The starting design is an antibody Fv set against a largely helical face of a TusE/DsrC/DsvC family sulfur relay protein from Thermanaerosceptrum fracticalcis. All structures and outcomes here come from computational prediction, and none is measured.

Target: MAMARMDREGYLVDWSEWDEEVAQVLARDEGIEHLTEKHWLVISFIRNYYEDFQQIPSLRKICTHTGLNTLEIYRLFPSGPVRGPCRIAGLSSLSGC

Starting design: VH: QVQLVQSGAEVKKPGSSVKVSCKASGYSTSVHAIHWVRQAPGQGLEWMGWIVIIVGVAQYNEKFKGRVTITADKSTSTAYMELSSLRSEDTAVYYCARRHRRHEYWGQGTTVTVSS VL: DIQMTQSPSSLSASVGDRVTITCKASQNIDNALAWYQQKPGKAPKSLISSQGTLASGVPSRFSGSGSGTDFTLTISSLQPEDFATYFCQQLYDEPRTFGQGTKVEIK

A model of the two together, with the target as the first chain:
């Protein structure tokens, strides 16, 4: 836990403390050694969607925006195609993850 | 504090191109979208497209298809909007904007004048 | 493209008046609508984000309401600094189109 606080379920407590370095720490905890450009495409979409709508985008919306199919997103995020990138984006179960 | 600083005003001839820069400074994350919006004199606002700096892939308003290119340079935290084949109708103030921690930040605007 | 139509295109009001501005979308946009204030010679300023949330530092006399196709910006007690043009913008689909604007003049 590189300086960022996590809750009991492994979510970032204060999402305002999030940055790319925190995202890499969360990703390694998810078994993702390095965040690639495709990872960032999904993560950044979720963060920007949340900034606009205070809601998590659906998997369909993620696929449509990113151009990735469901299988590709599952390969990128082993813990789930929404939950995985949502947690890495610094959002929590209270945000709808 | 977050600031968006745009390049200076430009006077261009029809048929040429213009490239406007938008540098993010202060606490900067490359994951937040930068949007481009223009406003012709005495007119409303027109959304042109957006880019996320860390991704480097832009989305465009189809109205500008083939004439607008939005790019980013992560190392300098700068987004660019290039508009080609300029017409007098492209005379406008061009803005970049982003949202960060529930604040929306706008650049100061870049006036582009297209005249013969 | 989703067209956004504002009403009225201009209005005059006195300090202390309640002012309402409407914005109508050409299709359902859920609650994905933002409001902006623009003063002459300045960049737009966010007033209301989607879902009716006030932007940081915006006075509580501003409020947004509506969903679907019909949306309203309300200024409960107009102040001299509220002389400006107001725009709505839909965030539902790209291009993220703006309304044509409503100019508010102080009598």
């Amino acid at each position: 836990m590189a300086m960022a606080r996590m809750d009991r379920e492994g979510y970032l407590v204060d999402w305002s403390e999030w940055d790319e370095e925190v995202a890499q720490v969360l990703a390694r905890d998810e078994g993702i050694e390095h965040l690639t450009e495709k990872h960032w495409l999904v993560i950044s979409f979720i963060r920007n969607y949340y900034e606009d709508f205070q809601q998590i985008p659906s998997l369909r919306k993620i696929c449509t925006h990113t151009g990735l199919n469901t299988l590709e997103i599952y390969r990128l995020f082993p813990s789930g195609p929404v939950r995985g990138p949502c947690r890495i984006a610094g959002l929590s179960s209270l945000s709808g993850c | 504090q977050v600031q968006l600083v745009q390049s200076g005003a430009e006077v261009k001839k029809p048929g040429s191109s213009v490239k406007v820069s938008c540098k993010a400074s202060g606490y900067s994350t490359s994951v937040h979208a930068i949007h481009w919006v223009r406003q012709a004199p005495g007119q409303g606002l027109e959304w042109m497209g957006w880019i996320v700096i860390i991704v480097g892939v832009a989305q465009y308003n189809e109205k500008f298809k083939g004439r607008v290119t939005i790019t980013a340079d992560k190392s300098t935290s700068t987004a660019y909007m290039e508009l080609s084949s300029l017409r007098s109708e492209d005379t406008a103030v061009y803005y970049c904007a982003r949202r960060h921690r529930r604040h929306e930040y706008w650049g100061q605007g870049t006036t582009v004048t297209v005249s013969s | 493209d989703i067209q956004m139509t504002q009403s009225p295109s201009s209005l005059s009001a006195s300090v202390g008046d309640r002012v309402t501005i409407t914005c109508k979308a050409s299709q359902n946009i859920d609650n994905a609508l933002a409001w902006y204030q623009q003063k002459p010679g300045k960049a737009p300023k966010s007033l209301i984000s989607s879902q009716g949330t006030l932007a940081s530092g915006v006075p509580s006399r501003f409020s947004g309401s509506g969903s679907g196709t019909d949306f309203t910006l309300t200024i409960s007690s107009l102040q001299p600094e509220d002389f400006a043009t107001y725009f709505c913008q839909q965030l539902y689909d790209e291009p993220r189109t703006f309304g044509q604007g409503t100019k508010v003049e102080i009598k």

Numbering is sequential along each chain. Antibody residues are marked heavy or light, and unmarked residues belong to the target.

CDR-H1 lies across Trp18, Glu20, Asn48 and Glu51, while CDR-H2 covers Trp40, Leu41 and His65. Heavy Arg99 and light Arg96 form salt bridges with Asp52, and light Ala32 and light Leu91 rest against Phe53. Each mutant is built on and compared with the reference, the best design up to that point.

## Mutant 1

Q: What does heavy T29Y+R99E+R101Y do?

A: It gives a far poorer predicted binder, which the model cannot place reliably. Heavy Arg99 pairs with Asp52 beside Glu51, so a glutamate there plausibly turns attraction into repulsion. The other replacements may contribute, since heavy Arg101 hydrogen-bonds to the Ser16 backbone.

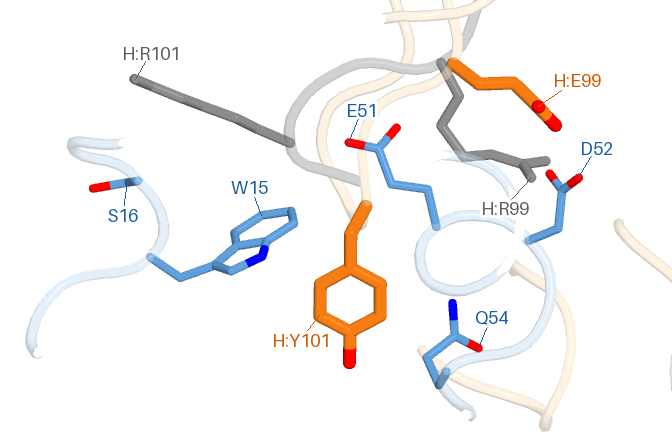
Heavy R101Y+R99E near Ser16, Glu51 and Asp52, with old side chains gray, new ones orange and target residues blue. In every panel, a dashed line is a polar contact in that particular model; the text counts only contacts that most of the models share.

## Mutant 2

Q: How does heavy V55A, in CDR-H2, fare?

A: The modelled interface deteriorates. Alanine still touches Trp40 and Leu41, but probably covers this hydrophobic patch less fully than valine. Elsewhere, heavy His32 and heavy Arg99 stop packing against Glu51.

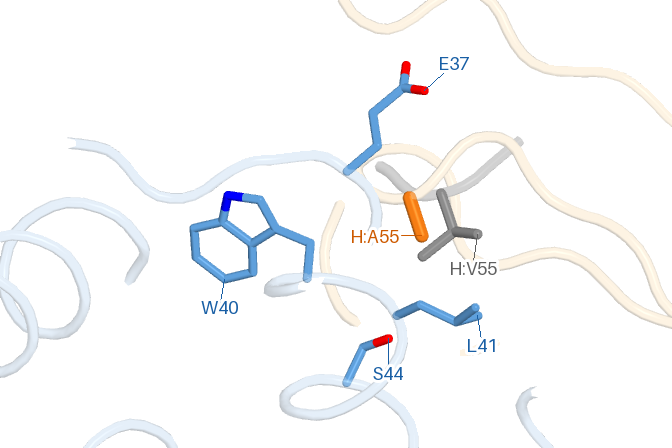
Heavy V55A beside Trp40 and Leu41.

## Mutant 3

Q: What comes of heavy A33Y+R101K with light A32R?

A: This is a better predicted binder and becomes the reference. Heavy Tyr33 keeps alanine's backbone hydrogen bond to Asn48, adds packing against Phe45, Asn48 and His65, and hydrogen-bonds to His65. Light Arg32 stays on Phe53 and adds hydrogen bonds to Tyr49 and Gln55. These gains seem to outweigh the Ser16 contact lost with heavy Lys101, though no replacement is isolated.

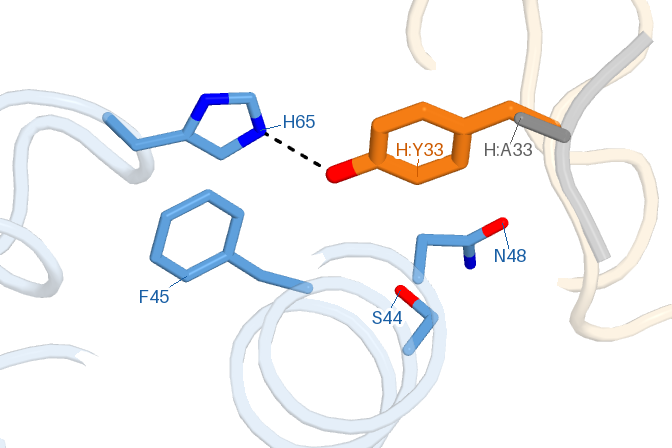
Heavy A33Y among Phe45, Asn48 and His65.

## Mutant 4

Q: What happens with heavy S30Y+H32T+I54V?

A: Predicted binding is much poorer, and the placement becomes uncertain. In the reference, heavy Ser30 and heavy His32 hydrogen-bond to Glu20 and Glu51, and heavy Ile54 leans on Trp40. All three contacts are put at risk together, so the cause is unresolved.

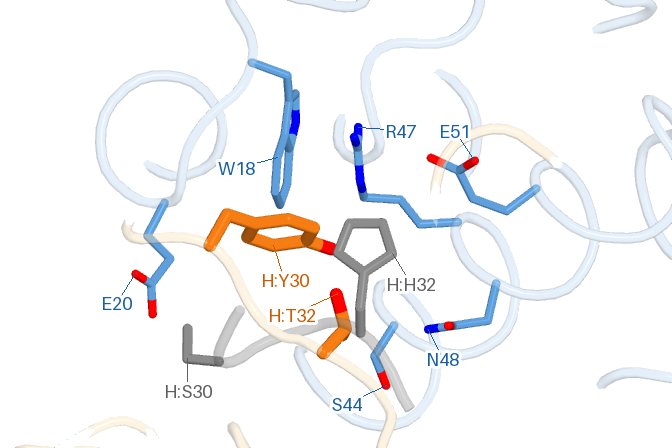
Heavy S30Y+H32T overlaid on the reference pose, near Glu20, Arg47 and Glu51.

## Mutant 5

Q: And heavy H32Y on its own?

A: The modelled interface improves, and tyrosine is carried forward. Histidine hydrogen-bonds to Glu51, whereas tyrosine packs against it and hydrogen-bonds to Arg47. A longer, neutral ring with a hydroxyl appears to suit this pair of opposite charges. Heavy Ser28 also gains a hydrogen bond to Glu20, and the heavy Arg102 backbone one to Glu51.

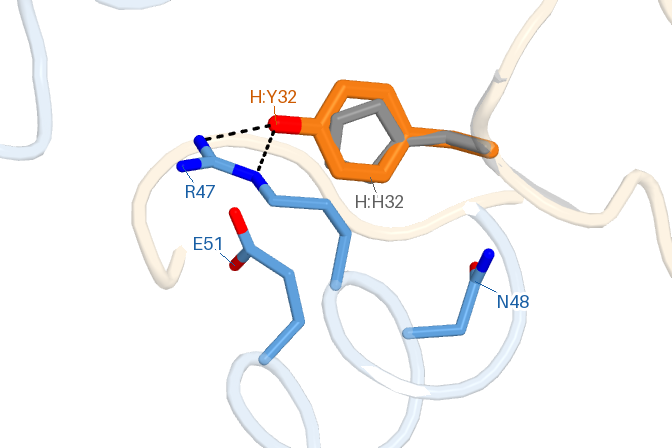
Heavy H32Y beside Arg47 and Glu51.

## Mutant 6

Q: How does heavy V55I+R99T+H100K compare?

A: It is a far poorer predicted binder. Heavy Thr99 is short and uncharged, and the lost salt bridge to Asp52 is the likeliest cause. Heavy Ile55 extends valine's packing to Glu37, while heavy Lys100, like the histidine before it, only grazes Glu51.

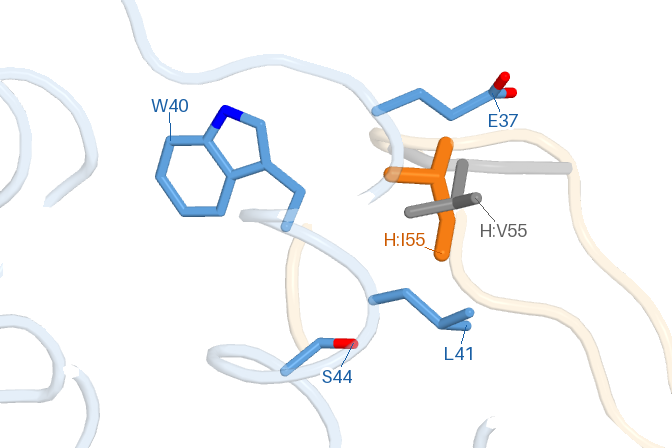
Heavy V55I near Glu37, Trp40 and Leu41.

## Mutant 7

Q: What is the effect of heavy V55I+V57Y+R102L?

A: The result is a better predicted binder, and all three replacements enter the reference. Heavy Leu102 keeps the backbone hydrogen bond to Glu51 and adds packing against Trp15, Glu51 and Gln54. Heavy Ile55 again reaches Glu37, and heavy Tyr57 takes over valine's contact with Leu41. Broader packing probably explains the gain, but the credit cannot be divided.

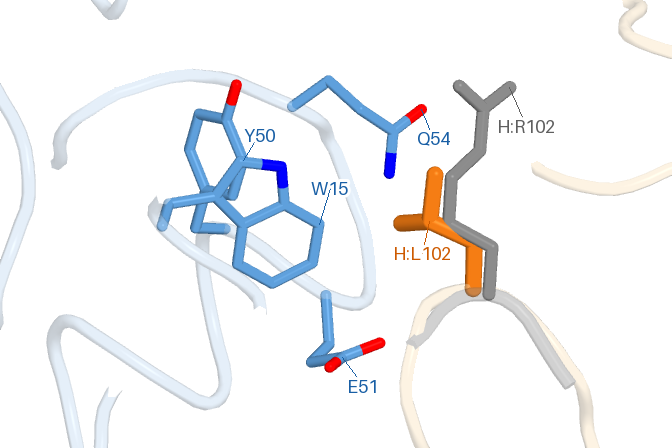
Heavy R102L among Trp15, Glu51 and Gln54.

## Mutant 8

Q: What about three lysines, heavy Y33K+Y57K+H100K?

A: The modelled interface deteriorates sharply. Heavy Lys33 gains a salt bridge to Asp52 but gives up tyrosine's contacts with His65. Heavy Lys57 leaves Leu41 for the His65 backbone, and heavy Lys100 makes only marginal contact. The new polar bonds apparently cannot make up for two aromatic rings.

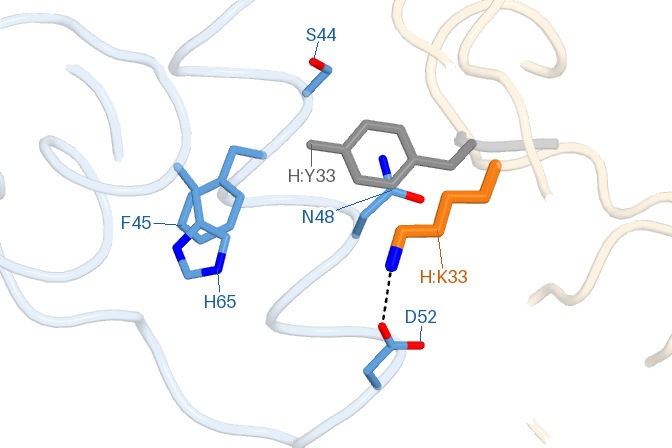
Heavy Y33K near Asn48, Asp52 and His65.

## Mutant 9

Q: Where does heavy Y32K+I55N+L102R lead?

A: To a much poorer predicted binder. Heavy Lys32 forms a salt bridge with Glu51 but loses Arg47. Polar heavy Asn55 keeps only Trp40 of isoleucine's three partners, and heavy Arg102 has no stable contact. Packing thins at all three sites, and each may contribute.

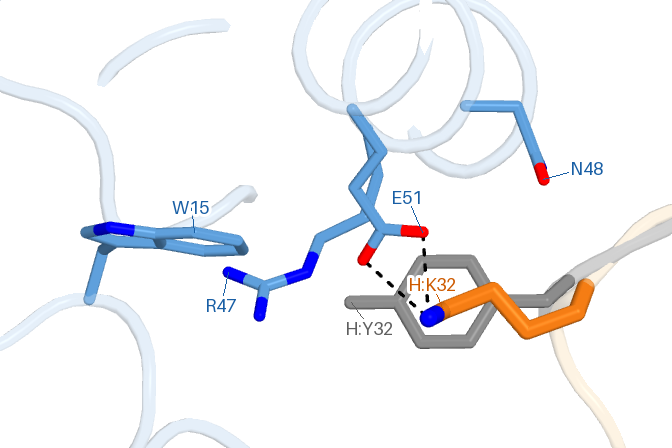
Heavy Y32K beside Arg47 and Glu51.

## Mutant 10

Q: How does heavy Y32R+L102Y with light L91M perform?

A: The modelled interface deteriorates greatly. Heavy Arg32 pairs with Glu51 but brings positive charge close to Arg47, which probably repels it. Heavy Tyr102 merely brushes Trp15, suggesting that its ring fits less well than leucine. Light Met91 keeps Phe53 and adds contact with Asp52.

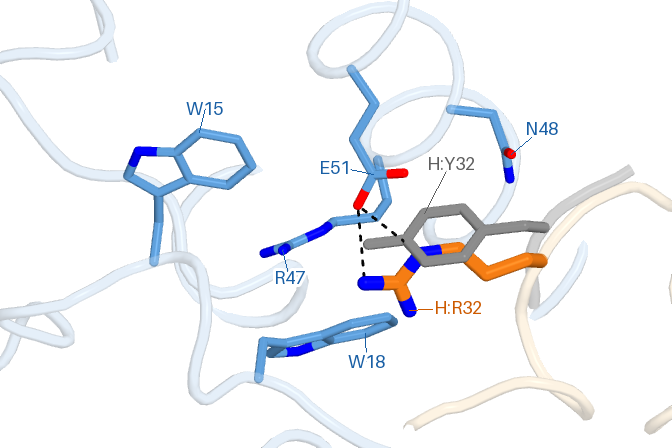
Heavy Y32R near Trp18, Arg47 and Glu51.

## Mutant 11

Q: What follows from heavy Y33T with light S50W+Q51A?

A: Predicted binding is far poorer, with no dependable pose. Threonine is probably too short to reach His65 as heavy Tyr33 does. Tryptophan may also crowd the spot where light Ser50 hydrogen-bonds to the Asp52 backbone. Light Gln51 has little contact to lose.

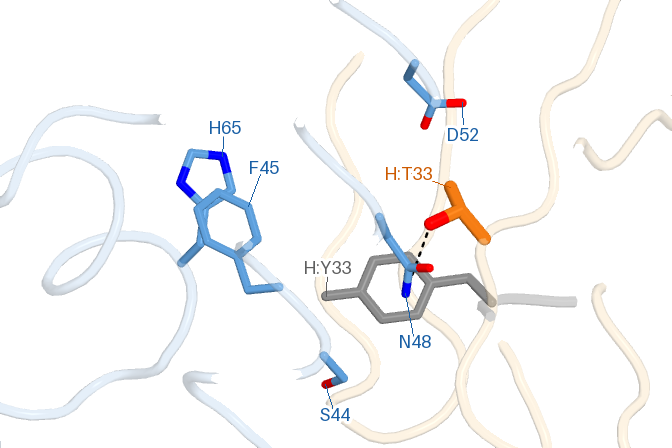
Heavy Y33T near Phe45, Asn48 and His65.

## Mutant 12

Q: What does heavy Y33V+Y57A+L102G do?

A: This is a far poorer predicted binder, and the model finds no convincing placement. All three replacements shrink side chains, which in the reference cover Asn48 and His65, Leu41, and Trp15 and Gln54 respectively. Losing so much packing at once is a plausible cause.

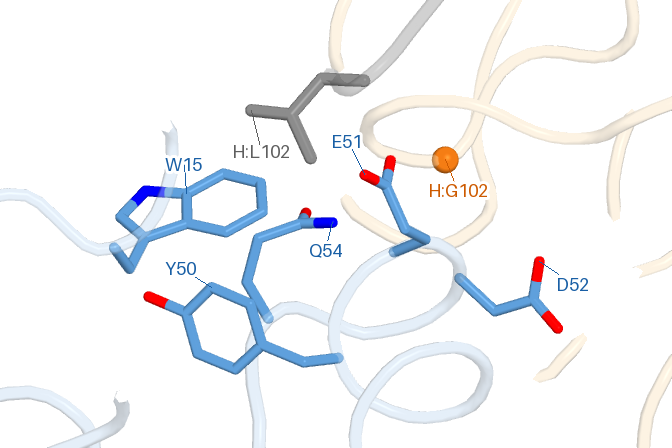
Heavy L102G overlaid on the reference pose, near Trp15, Glu51 and Gln54.

## Mutant 13

Q: How does heavy T29S+Y32H with light R32G turn out?

A: The modelled interface is about as good as before, and the reference stays. Heavy Ser29 preserves threonine's hydrogen bond to Glu20. Heavy His32 keeps Glu51 but loses Arg47, and light Gly32 gives up the bonds to Tyr49 and Gln55. Heavy Ser30 gains a bond to Glu20, yet the contacts do not fully explain why these losses cost so little.

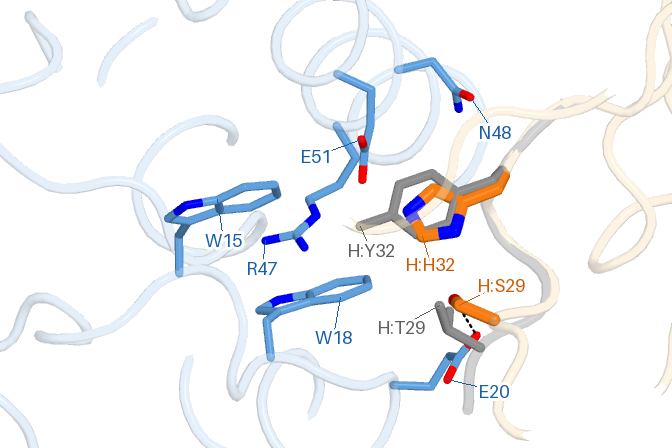
Heavy Y32H+T29S near Glu20, Arg47 and Glu51.

## Mutant 14

Q: What happens with heavy T29V+S30L+Y33A?

A: It makes a poorer predicted binder. Heavy Val29 and heavy Leu30 lose the hydrogen bonds that threonine and serine make to Glu20. Heavy Ala33 retains the backbone bond to Asn48 but none of tyrosine's side-chain contacts. Either loss could matter.

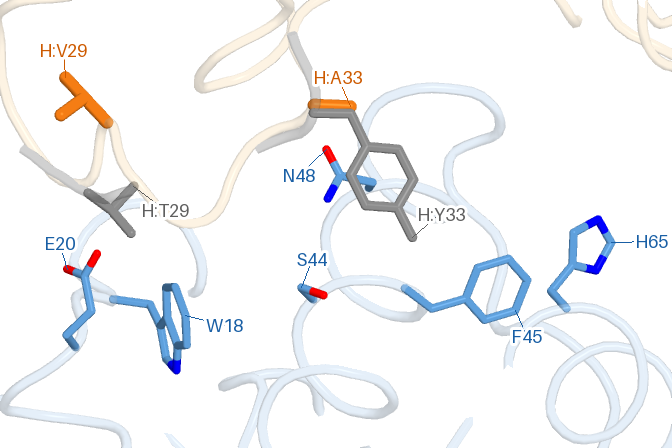
Heavy Y33A+T29V near Glu20, Asn48 and His65.

## Mutant 15

Q: And heavy Y33D alone?

A: The modelled interface deteriorates severely, leaving no trustworthy pose. Aspartate lacks the ring that lies against Asn48 and His65. Since alanine here still allows a pose, lost bulk is probably only part of the reason, and negative charge near Asp52 may be the rest.

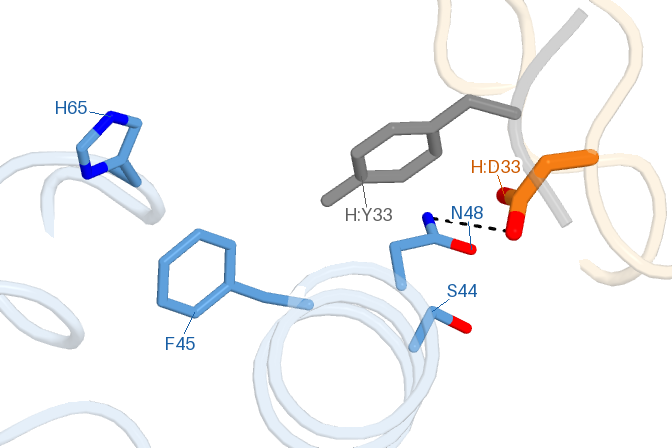
Heavy Y33D among Phe45, Asn48 and His65.

## Mutant 16

Q: What does light R32K, in CDR-L1, do?

A: Predicted binding is essentially unchanged, so arginine stays. Lysine still rests on Phe53 but drops the hydrogen bonds to Tyr49 and Gln55. Together with the glycine in mutant 13, this suggests that those bonds add little.

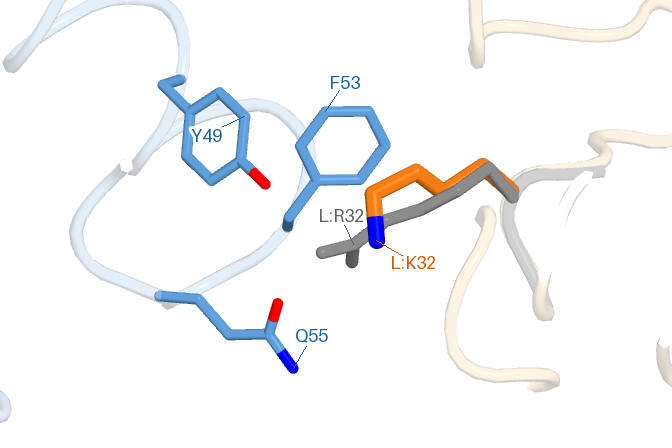
Light R32K beside Tyr49, Phe53 and Gln55.

## Mutant 17

Q: How does heavy S28L+S30Y+K101R compare?

A: It is a comparable predicted binder and is not carried forward. Heavy position 28 goes from slight contact to none that lasts. Heavy Tyr30 keeps the bond to Glu20, which comes from its backbone. Heavy Arg101 reproduces the contacts that lysine makes with Ser16 and Glu51 in this reference.

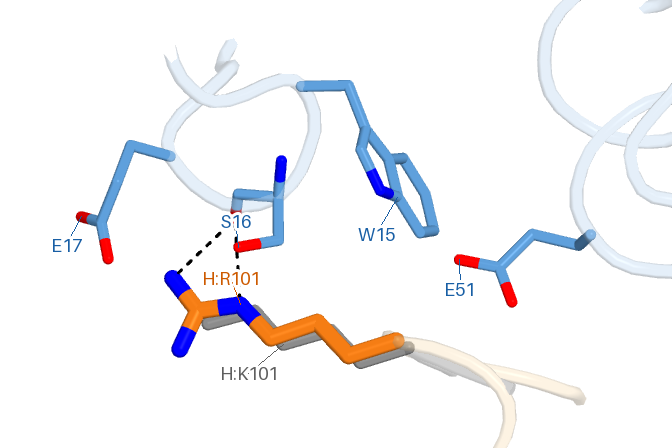
Heavy K101R near Ser16 and Glu51.

## Mutant 18

Q: What comes of heavy T29V+Y57K+L102R?

A: The modelled interface deteriorates by a wide margin. Heavy Val29 has no hydroxyl to offer Glu20, heavy Lys57 hardly reaches Leu41, and heavy Arg102 loses leucine's packing against Trp15 and Gln54. As in mutants 8 and 9, long charged side chains seem poor substitutes at these packing sites.

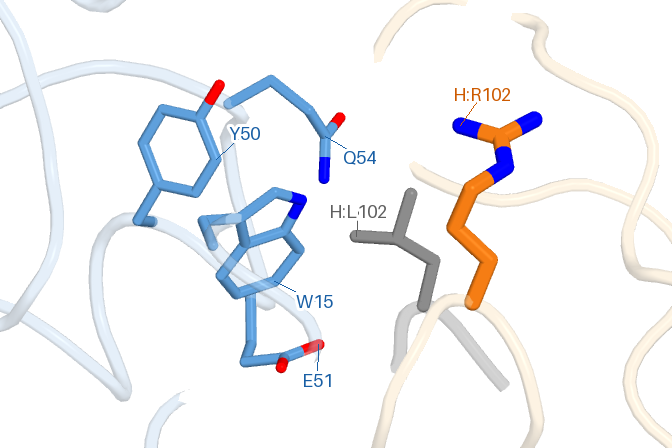
Heavy L102R near Trp15, Glu51 and Gln54.

## The overall best

Mutant 7 is the best design, a far better predicted binder than the start, with a confidently modelled interface. It carries heavy H32Y+A33Y+V55I+V57Y+R101K+R102L and light A32R.

Final design: VH: QVQLVQSGAEVKKPGSSVKVSCKASGYSTSVYYIHWVRQAPGQGLEWMGWIVIIIGYAQYNEKFKGRVTITADKSTSTAYMELSSLRSEDTAVYYCARRHKLHEYWGQGTTVTVSS VL: DIQMTQSPSSLSASVGDRVTITCKASQNIDNRLAWYQQKPGKAPKSLISSQGTLASGVPSRFSGSGSGTDFTLTISSLQPEDFATYFCQQLYDEPRTFGQGTKVEIK

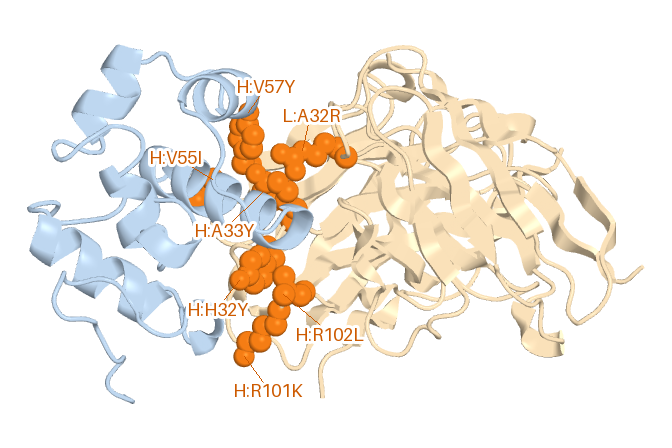
The whole final complex, with the target pale blue, the binder pale orange and side chains that differ from the start as orange spheres.

## What this target wants

The predictions favor tyrosine at heavy 33, against Asn48 and His65, and at heavy 32, between Arg47 and Glu51, although histidine is tolerated there in one combination. They also favor keeping heavy Arg99 opposite Asp52, which light Arg96 engages too.

Around this center, they favor hydrophobic packing: heavy Ile55 on Trp40 and Leu41, heavy Tyr57 on Leu41, and heavy Leu102 on Trp15 and Gln54. A small hydroxyl side chain at heavy 29 suits Glu20. Much of this evidence comes from combined replacements. Heavy 28, heavy 30 and light 32 look permissive, and heavy 101 accepts lysine or arginine.

The clearest things to avoid are aspartate at heavy 33 and alanine at heavy 55, each unfavorable on its own. The predictions also disfavor mutants that remove the positive charge at heavy 99 or put lysine or arginine at heavy 32, 33, 57 or 102. Despite the acidic residues on this face, a new salt bridge does not appear to repay lost packing.